Client: What sort of surface does this nanobody cover? The target is a bacterial orotidine 5'-phosphate decarboxylase.

Target sequence: MTNPVIVALDVPSAEEARALVARLRPVVSFFKVGLELYAAAGMPFVRELVAQGSDVFLDLKFYDIPETVKRAVRQAAASGARFLTVHGSGPVMRAAVEGRESAPLRLLGVTVLTSFDEEDLRDLGYPCRPEDLVELRVRKAREAGLDGIVCSPLEVARVRRLAGPALTLVTPGVRSAGAASADQKRIATPAEALRAGADYIVVGRQITRAADPAAQAVRLLEEVARARRVMPDPAL

Starting nanobody: QVQLVESGGGLVQAEGSLRLSCLVSGDYSPGAWMGWYRQAPGKQREFVARILYGGTITYADSVRGRFTISKDNSKKTLYLQMGSLQPEDTAVYYCRLDDRREYWGQGTQVTVSS

Backbone model:
């Protein structure tokens, strides 16, 4: 029943986003609002999408001191958004859960930014490999009571094992075979991500920059349906 | 777990009315939101109406003014009062509850004859 496709609205204005949503909504109704669109259009646009019946993934990666995150999450919960990303430490994640209260907003922990490699972590001063940080953050997210994890396609299988079946896994960095891509770290096809255990996949430019975004979205949904028909037993 | 059972569908003449019910069983958060969606043959499922966290009600443009969503927490039941029905409203109507997990009913058929 659940459609796993989230379309990233990585555009610079509410006007452009509205146009995309109008074309896509007959096919896809779950959209990601990230930092660029949020900076341009803010919470009013998020509320507009929600009022029109769309599901919204707020990919804002909240990271601040715990009390600030708690208060910010309370605002996100009131918006009617379905997903929100939270970054940082155990105390920050626990504060996010406190701020969510009884709202249905699902809080997703960020493991490592999907574009980061070992050199990026060293630049930030982290004394560990990406896989170690991923494991630590999955563990902290579980302990804090988060609802899911955002992780790269290359990490999904491991994160599924660490998180178990109950946590929602959301995977950006997904593009169909043969679709154009810039120099990309950590990218996979829809079938690869779903097979590895993702519950949701985030797809961007493949859809939003297509000549006909709706037709491209239909083809993506057909690709996803084919992938799901051949998926192995999920007993693992 | 949460289960949703829709009822109240059926055959009705154009301009007629129907009331759909969705009975919710199981435990869910008092902050859960609930709504109605519909799917016509050969089309994708589309939003009809929902009651968001905090009580805000929203409607699809195609049904605004004709349909009314409500709930009765004591009976754990969501309602959709459908008036001024048109053949284009023919679809399977689904109840949805979102409580950090997404729950759907099995649907109830509404057929509006011209």
């Amino acid at each position: 029943m659940t459609n796993p496709v989230i379309v990233a609205l990585d555009v610079p204005s509410a006007e452009e986003a509205r146009a995309l949503v109008a074309r896509l909504r007959p096919v896809v109704s779950f959209f990601k609002v990230g930092l660029e669109l949020y900076a341009a259009a803010g919470m009013p646009f998020v509320r507009e999408l929600v009022a029109q019946g769309s599901d919204v993934f707020l990919d804002l990666k909240f990271y601040d001191i715990p009390e600030t995150v708690k208060r910010a999450v309370r605002q996100a919960a009131a918006s009617g958004a379905r997903f929100l990303t939270v970054h940082g430490s155990g105390p920050v994640m626990r504060a996010a859960v406190e701020g969510r209260e009884s709202a249905p907003l699902r809080l997703l922990g960020v493991t490592v930014l999907t574009s980061f490699d070992e050199e990026d972590l060293r630049d930030l001063g982290y004394p560990c490999r990406p896989e170690d940080l991923v494991e630590l953050r999955v563990r902290k997210a579980r302990e804090a009571g988060l609802d899911g994890i955002v992780c790269s396609p290359l990490e999904v299988a491991r994160v599924r094992r660490l998180a178990g079946p109950a946590l929602t896994l959301v995977t950006p960095g997904v593009r169909s075979a043969g679709a154009a891509s810039a120099d990309q770290k950590r990218i996979a096809t829809p079938a690869e991500a779903l097979r590895a255990g993702a519950d949701y996949i985030v797809v961007g430019r493949q859809i939003t920059r297509a000549a006909d975004p709706a037709a491209q979205a239909v083809r993506l949904l057909e690709e996803v349906a084919r992938a799901r028909r051949v998926m192995p037993d999920p007993a693992l | 777990q949460v289960q949703l059972v829709e009822s109240g569908g059926g055959l009705v003449q154009a301009e007629g009315s129907l009331r759909l019910s969705c009975l919710v069983s199981g435990d869910y958060s008092p902050g859960a939101w609930m709504g109605w969606y519909r799917q016509a043959p050969g089309k994708q499922r589309e939003f009809v109406a929902r009651i968001l966290y905090g009580g805000t009600i929203t409607y699809a443009d195609s049904v605004r003014g004709r349909f009314t969503i409500s709930k009765d927490n004591s009976k754990k039941t969501l309602y959709l009062q459908m008036g001024s029905l048109q053949p284009e409203d023919t679809a399977v109507y689904y109840c949805r509850l979102d409580d950090r997990r997404e729950y759907w009913g099995q649907g109830t058929q509404v057929t509006v004859s011209s």

Consultant: It covers a patch of helix ends, loops and strands. On the target, V50 to S54 offers small side chains and accessible backbone, D55, R82 and R106 supply charges, and a loop carries S102, A103 and P104. Numbering is sequential along each chain, with no antibody scheme. Both chains have an R100, so I specify whose it is. All structures and binding effects here are computed, not measured, and may be mistaken.

Client: What does Y59F/D99E, in CDR2 and CDR3, do to the starting design?

Consultant: The predicted effect is negative. Position 59 only grazes target A51, with or without its hydroxyl. The longer E99 gains a backbone hydrogen bond to target R106, but the binder's neighbouring R100 stops resting against target P104 and R106. That may be a poor trade, though neither mutation is tested alone.

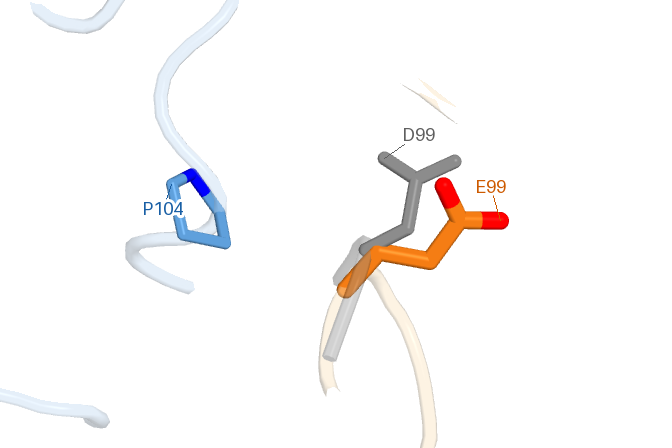
D99E beside target P104, with the old side chain gray, the new one orange and the target blue. Here and below, any dashes link polar atoms that lie close in one sampled model; the text counts only contacts that most of the models share.

Client: And Y53N/R100P, in the same loops?

Consultant: This mutant is expected to be a weaker binder. Asparagine gives up the tyrosine's packing against target A103 and P104. Proline makes backbone hydrogen bonds to target R82 and R106, but no longer packs against R106, and the binder's D98 loses its salt bridge to that arginine. Either mutation could be responsible.

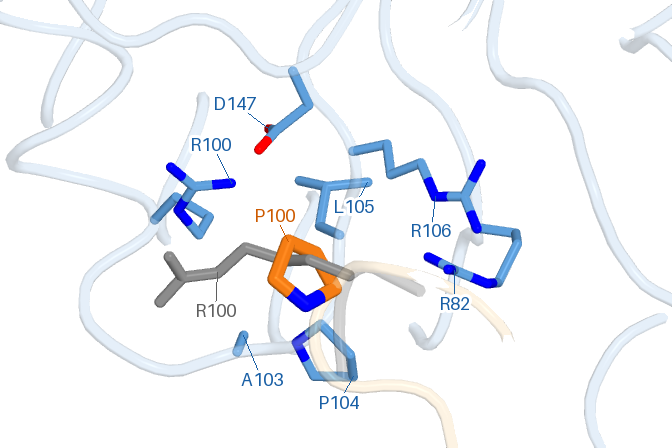
R100P among target residues including R82, P104 and R106.

Client: What about G54N in CDR2?

Consultant: Its predicted effect is strongly negative. Glycine has no stable contact with the target, and asparagine merely brushes target A78, so the contacts don't explain it. Perhaps the loop needs a backbone shape that glycine adopts more easily.

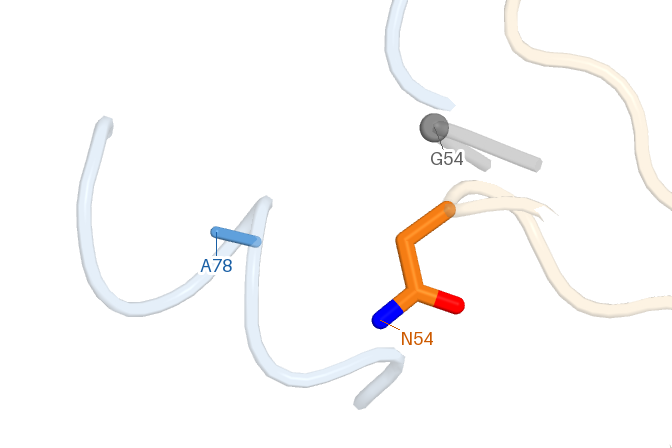
G54N near target A78.

Client: How does Y53G/Y59E, both in CDR2, compare?

Consultant: Predicted binding is essentially unchanged. Removing the ring at 53 ends its packing against target A103 and P104, while E59 stays at the fringe of target A51. The binder's L52 and R100 lose some packing too. Y53 therefore seems dispensable, unless the glutamate compensates. The starting sequence remains the working design.

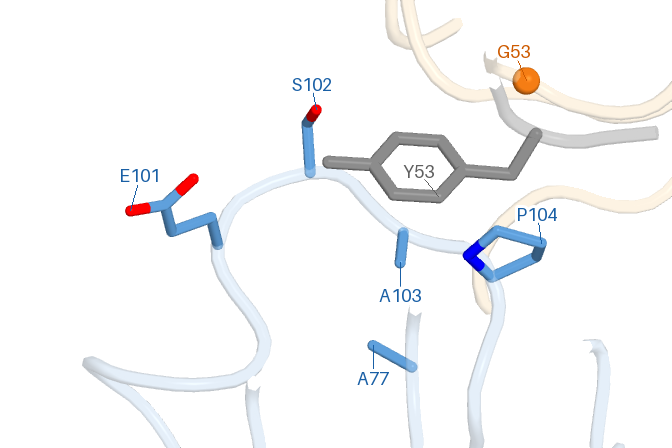
Y53G with target A77 and the loop from E101 to P104.

Client: What happens with R50F/D99V, in CDR2 and CDR3?

Consultant: A much weaker binder is expected. The binder's R50 normally hydrogen-bonds to the backbone of target V50 and S54, lies against G53 and forms a salt bridge with D55. Phenylalanine cannot supply those polar interactions, which is a plausible cause. However, the mutant cannot be placed reliably on the target, and D99V may contribute.

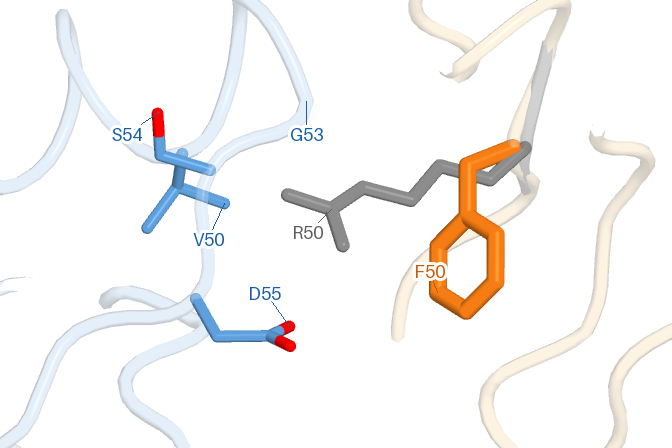
R50F, with the mutant laid onto the working design's pose, beside target V50, G53, S54 and D55.

Client: And R100Y alone, in the binder's CDR3?

Consultant: The predicted effect is large and negative. The arginine lies against target R100, P104 and R106, and its backbone hydrogen-bonds to R106. Tyrosine would remove the like-charge pairing with target R100, yet no dependable binding arrangement emerges. A rigid ring may fit badly where a flexible chain lies.

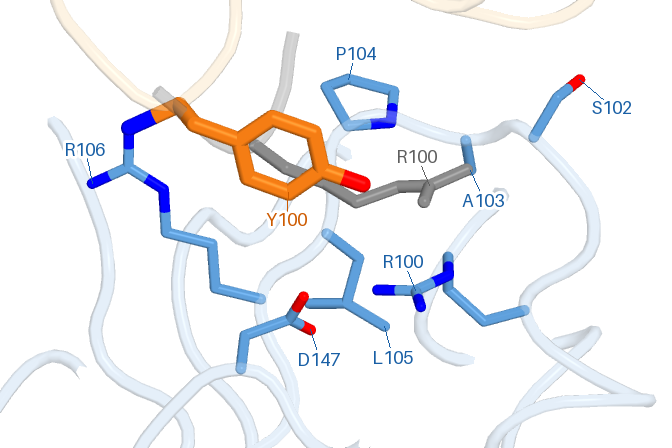
R100Y among target residues including R100, P104 and R106.

Client: What does G31N do in CDR1?

Consultant: It is predicted to be about neutral. Glycine skims target S102 and P104, whereas asparagine hydrogen-bonds to S102. Such a bond may do little more than replace one to water. The mutation is not kept.

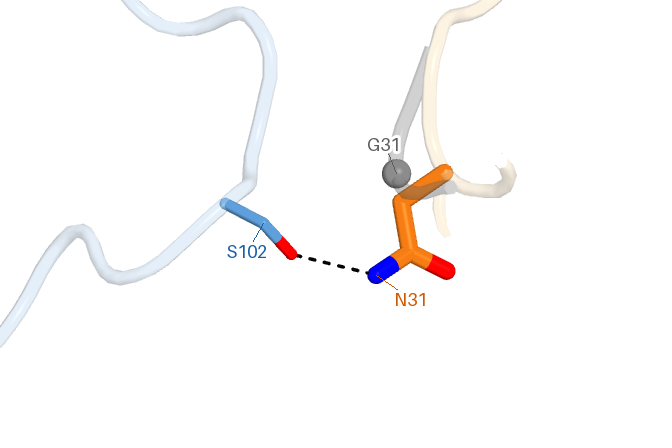
G31N next to target S102.

Client: How about W33N/R101K, in CDR1 and CDR3?

Consultant: This mutant is expected to be a stronger binder, and it becomes the working design. Asparagine sits against target P104 as the much larger tryptophan does. Lysine keeps the arginine's glancing contact with target R106 but not with A166. Elsewhere, the binder's R45 loses its packing with target M1, and its D98 loses the salt bridge to target R82. The contacts offer no clear reason for the gain, and neither mutation can be credited alone.

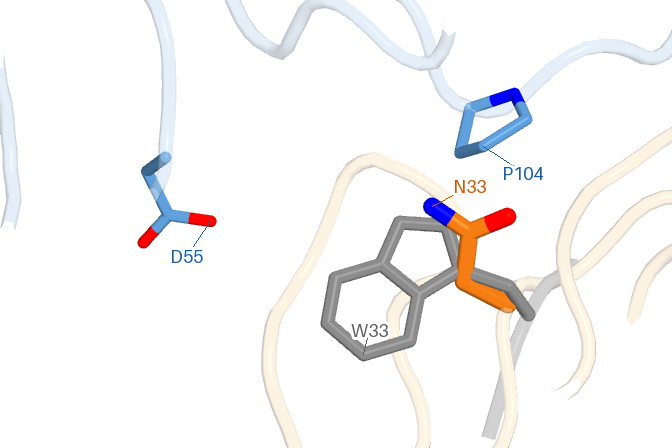
W33N with target D55 and P104.

Client: On that background, what does G31D do?

Consultant: The predicted effect is positive, so G31D joins the working design. Where glycine just grazes target P104, aspartate both hydrogen-bonds to target S102 and nestles against it. The binder's D98 regains its bridge to target R82, and its R100 reaches target D147, although its E102 now lies near the like-charged target D55. Since G31N also bonds to S102 without benefit, the extra packing or the negative charge near an arginine-rich surface may matter. The backgrounds differ, though, so the comparison is imperfect.

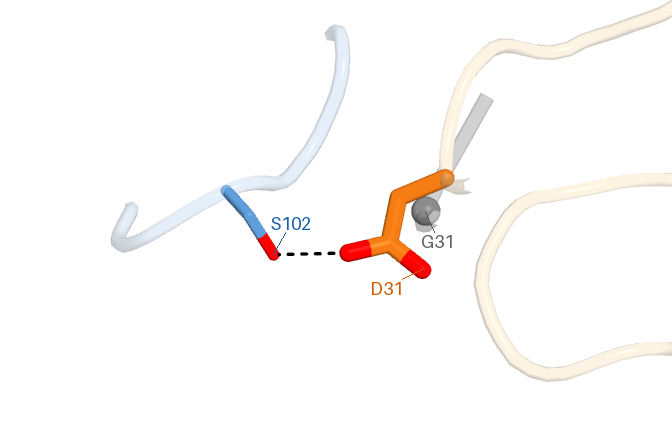
G31D next to target S102.

Client: What about T58F in CDR2?

Consultant: Weaker binding is expected. Both threonine and phenylalanine rest against target A51, but in the mutant the binder's L52 loses its packing with target V50. The bulky ring finds no new partner and may disturb the fit nearby.

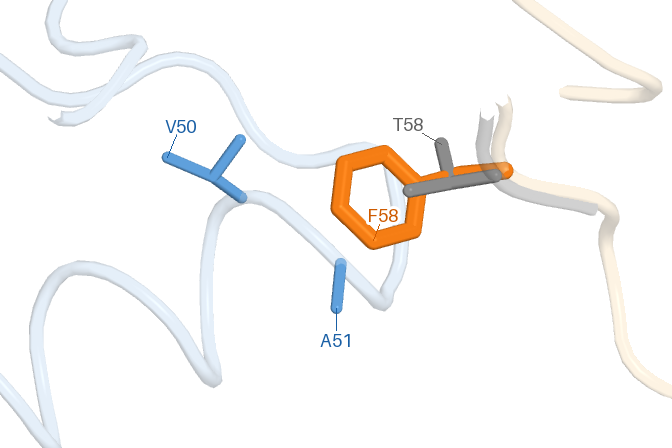
T58F beside target V50 and A51.

Client: How does the binder fare with R100M?

Consultant: Here the predicted effect is negative. Methionine lies along target P104, L105, R106 and D147, keeps the backbone bond to R106 and avoids the like charge of target R100. It loses the arginine's hydrogen bond to the backbone of target A103, however. A long flexible chain seems to do part of the job, with arginine's polar tip adding something more.

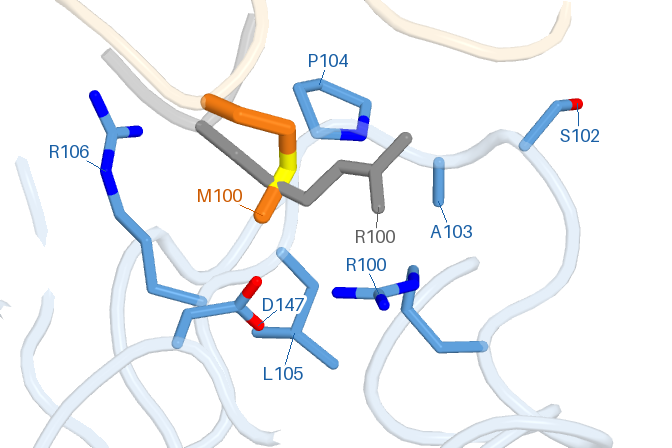
R100M among target residues including A103, P104, L105, R106 and D147.

Client: And D98N in CDR3?

Consultant: That is expected to give a weaker binder. Aspartate forms salt bridges with target R82 and R106, whereas asparagine makes only faint contact with R82 and P104. The binder's R100 also loses its hold on target A103 and D147. With size almost unchanged, the missing charge is the likely cause.

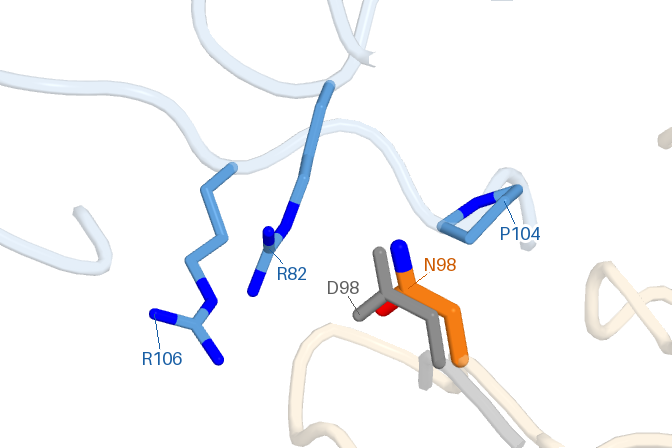
D98N with target R82, P104 and R106.

Client: What comes of R50L in CDR2?

Consultant: A strongly negative effect is predicted. Leucine hardly reaches target V50, and the arginine's bonds to the target backbone and salt bridge to D55 disappear. Contacts from CDR3 loosen as well, and a new hydrogen bond from binder T58 to the backbone of target A51 apparently cannot compensate. This mutant isolates position 50 and, consistent with R50F/D99V, suggests that a hydrophobic side chain cannot stand in for arginine there.

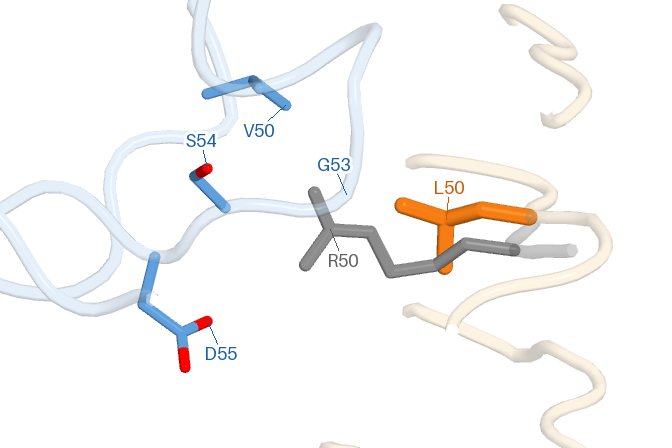
R50L facing target V50, G53, S54 and D55.

Client: What about the charge reversal K101D in CDR3?

Consultant: The mutant is expected to bind more weakly. Either residue only brushes target R106, so aspartate gains no salt bridge, and the binder's R100 loses its packing with target D147. The cost may be indirect: putting an acid near an arginine does not ensure that they pair.

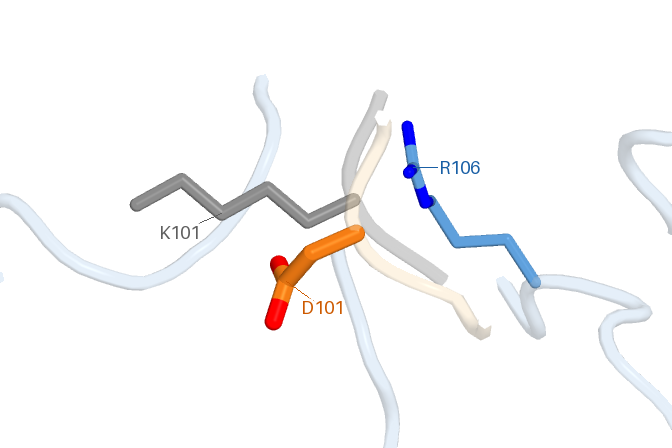
K101D near target R106.

Client: And L52I in CDR2?

Consultant: There is little predicted change. Isoleucine trades leucine's snug contact with target V50 for light touches on V50 and G80. The binder's R100 gains a hydrogen bond to the backbone of target E101 while losing its packing with D147. These shifts may cancel, and the working design keeps leucine.

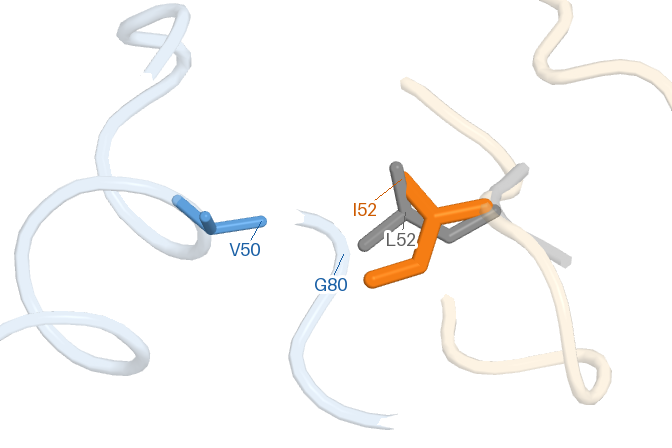
L52I with target V50 and G80.

Client: What does D98S do in CDR3?

Consultant: Its predicted effect is negative. Short, neutral serine only skims target P104 and R106, and the salt bridges to R82 and R106 vanish. The binder's R100 also stops packing against target P104 and R106. Together with D98N, this suggests that polarity alone is not enough at 98.

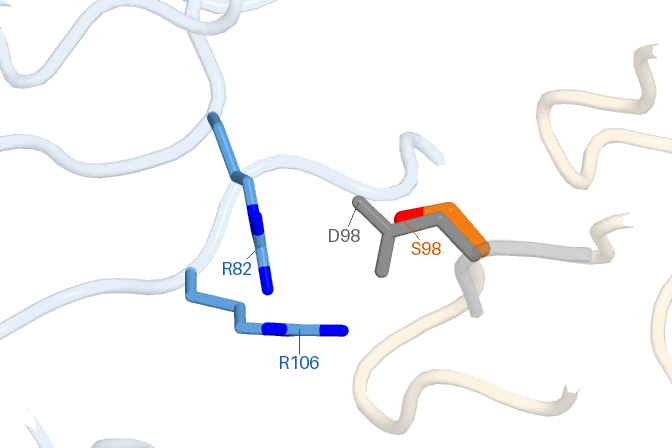
D98S facing target R82 and R106.

Client: Which design comes out best overall?

Consultant: The one carrying G31D/W33N/R101K. It is expected to be a much stronger binder than the starting nanobody, and its interface is modelled with confidence.

Its sequence is: QVQLVESGGGLVQAEGSLRLSCLVSGDYSPDANMGWYRQAPGKQREFVARILYGGTITYADSVRGRFTISKDNSKKTLYLQMGSLQPEDTAVYYCRLDDRKEYWGQGTQVTVSS

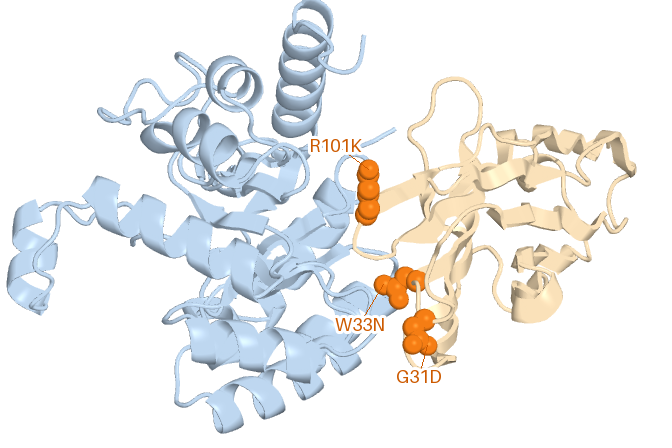
The whole final complex, with the target pale blue, the binder pale orange and the side chains of G31D/W33N/R101K as orange spheres.

Client: So what does this target want from a binder?

Consultant: The predictions favor well-placed charged side chains. Binder position 50 calls for arginine, which bonds to the target backbone at V50 and S54 and pairs with D55. Position 98 calls for an acid to bridge target R82 and R106. Binder position 100 does best with arginine, whose chain follows target P104 and R106 and which bonds to the backbone of A103, despite the positive charge nearby.

At binder position 31, they favor aspartate against target S102. Asparagine at 33 and lysine at 101 are favored as a pair. The binder's R96 and E102 add salt bridges to target D55 and R82 respectively, and its framework residues Q44, R45, F47 and W104 add packing, but no mutant tests them.

The predictions argue against hydrophobic replacements at binder positions 50 and 100, neutral residues at 98, an acid at 101, a bulky ring at 58 and asparagine in place of G54. Positions 52 and 53 look more forgiving. Judge each mutation by its neighbours too, because several predicted losses here coincide with another binder residue losing its contacts.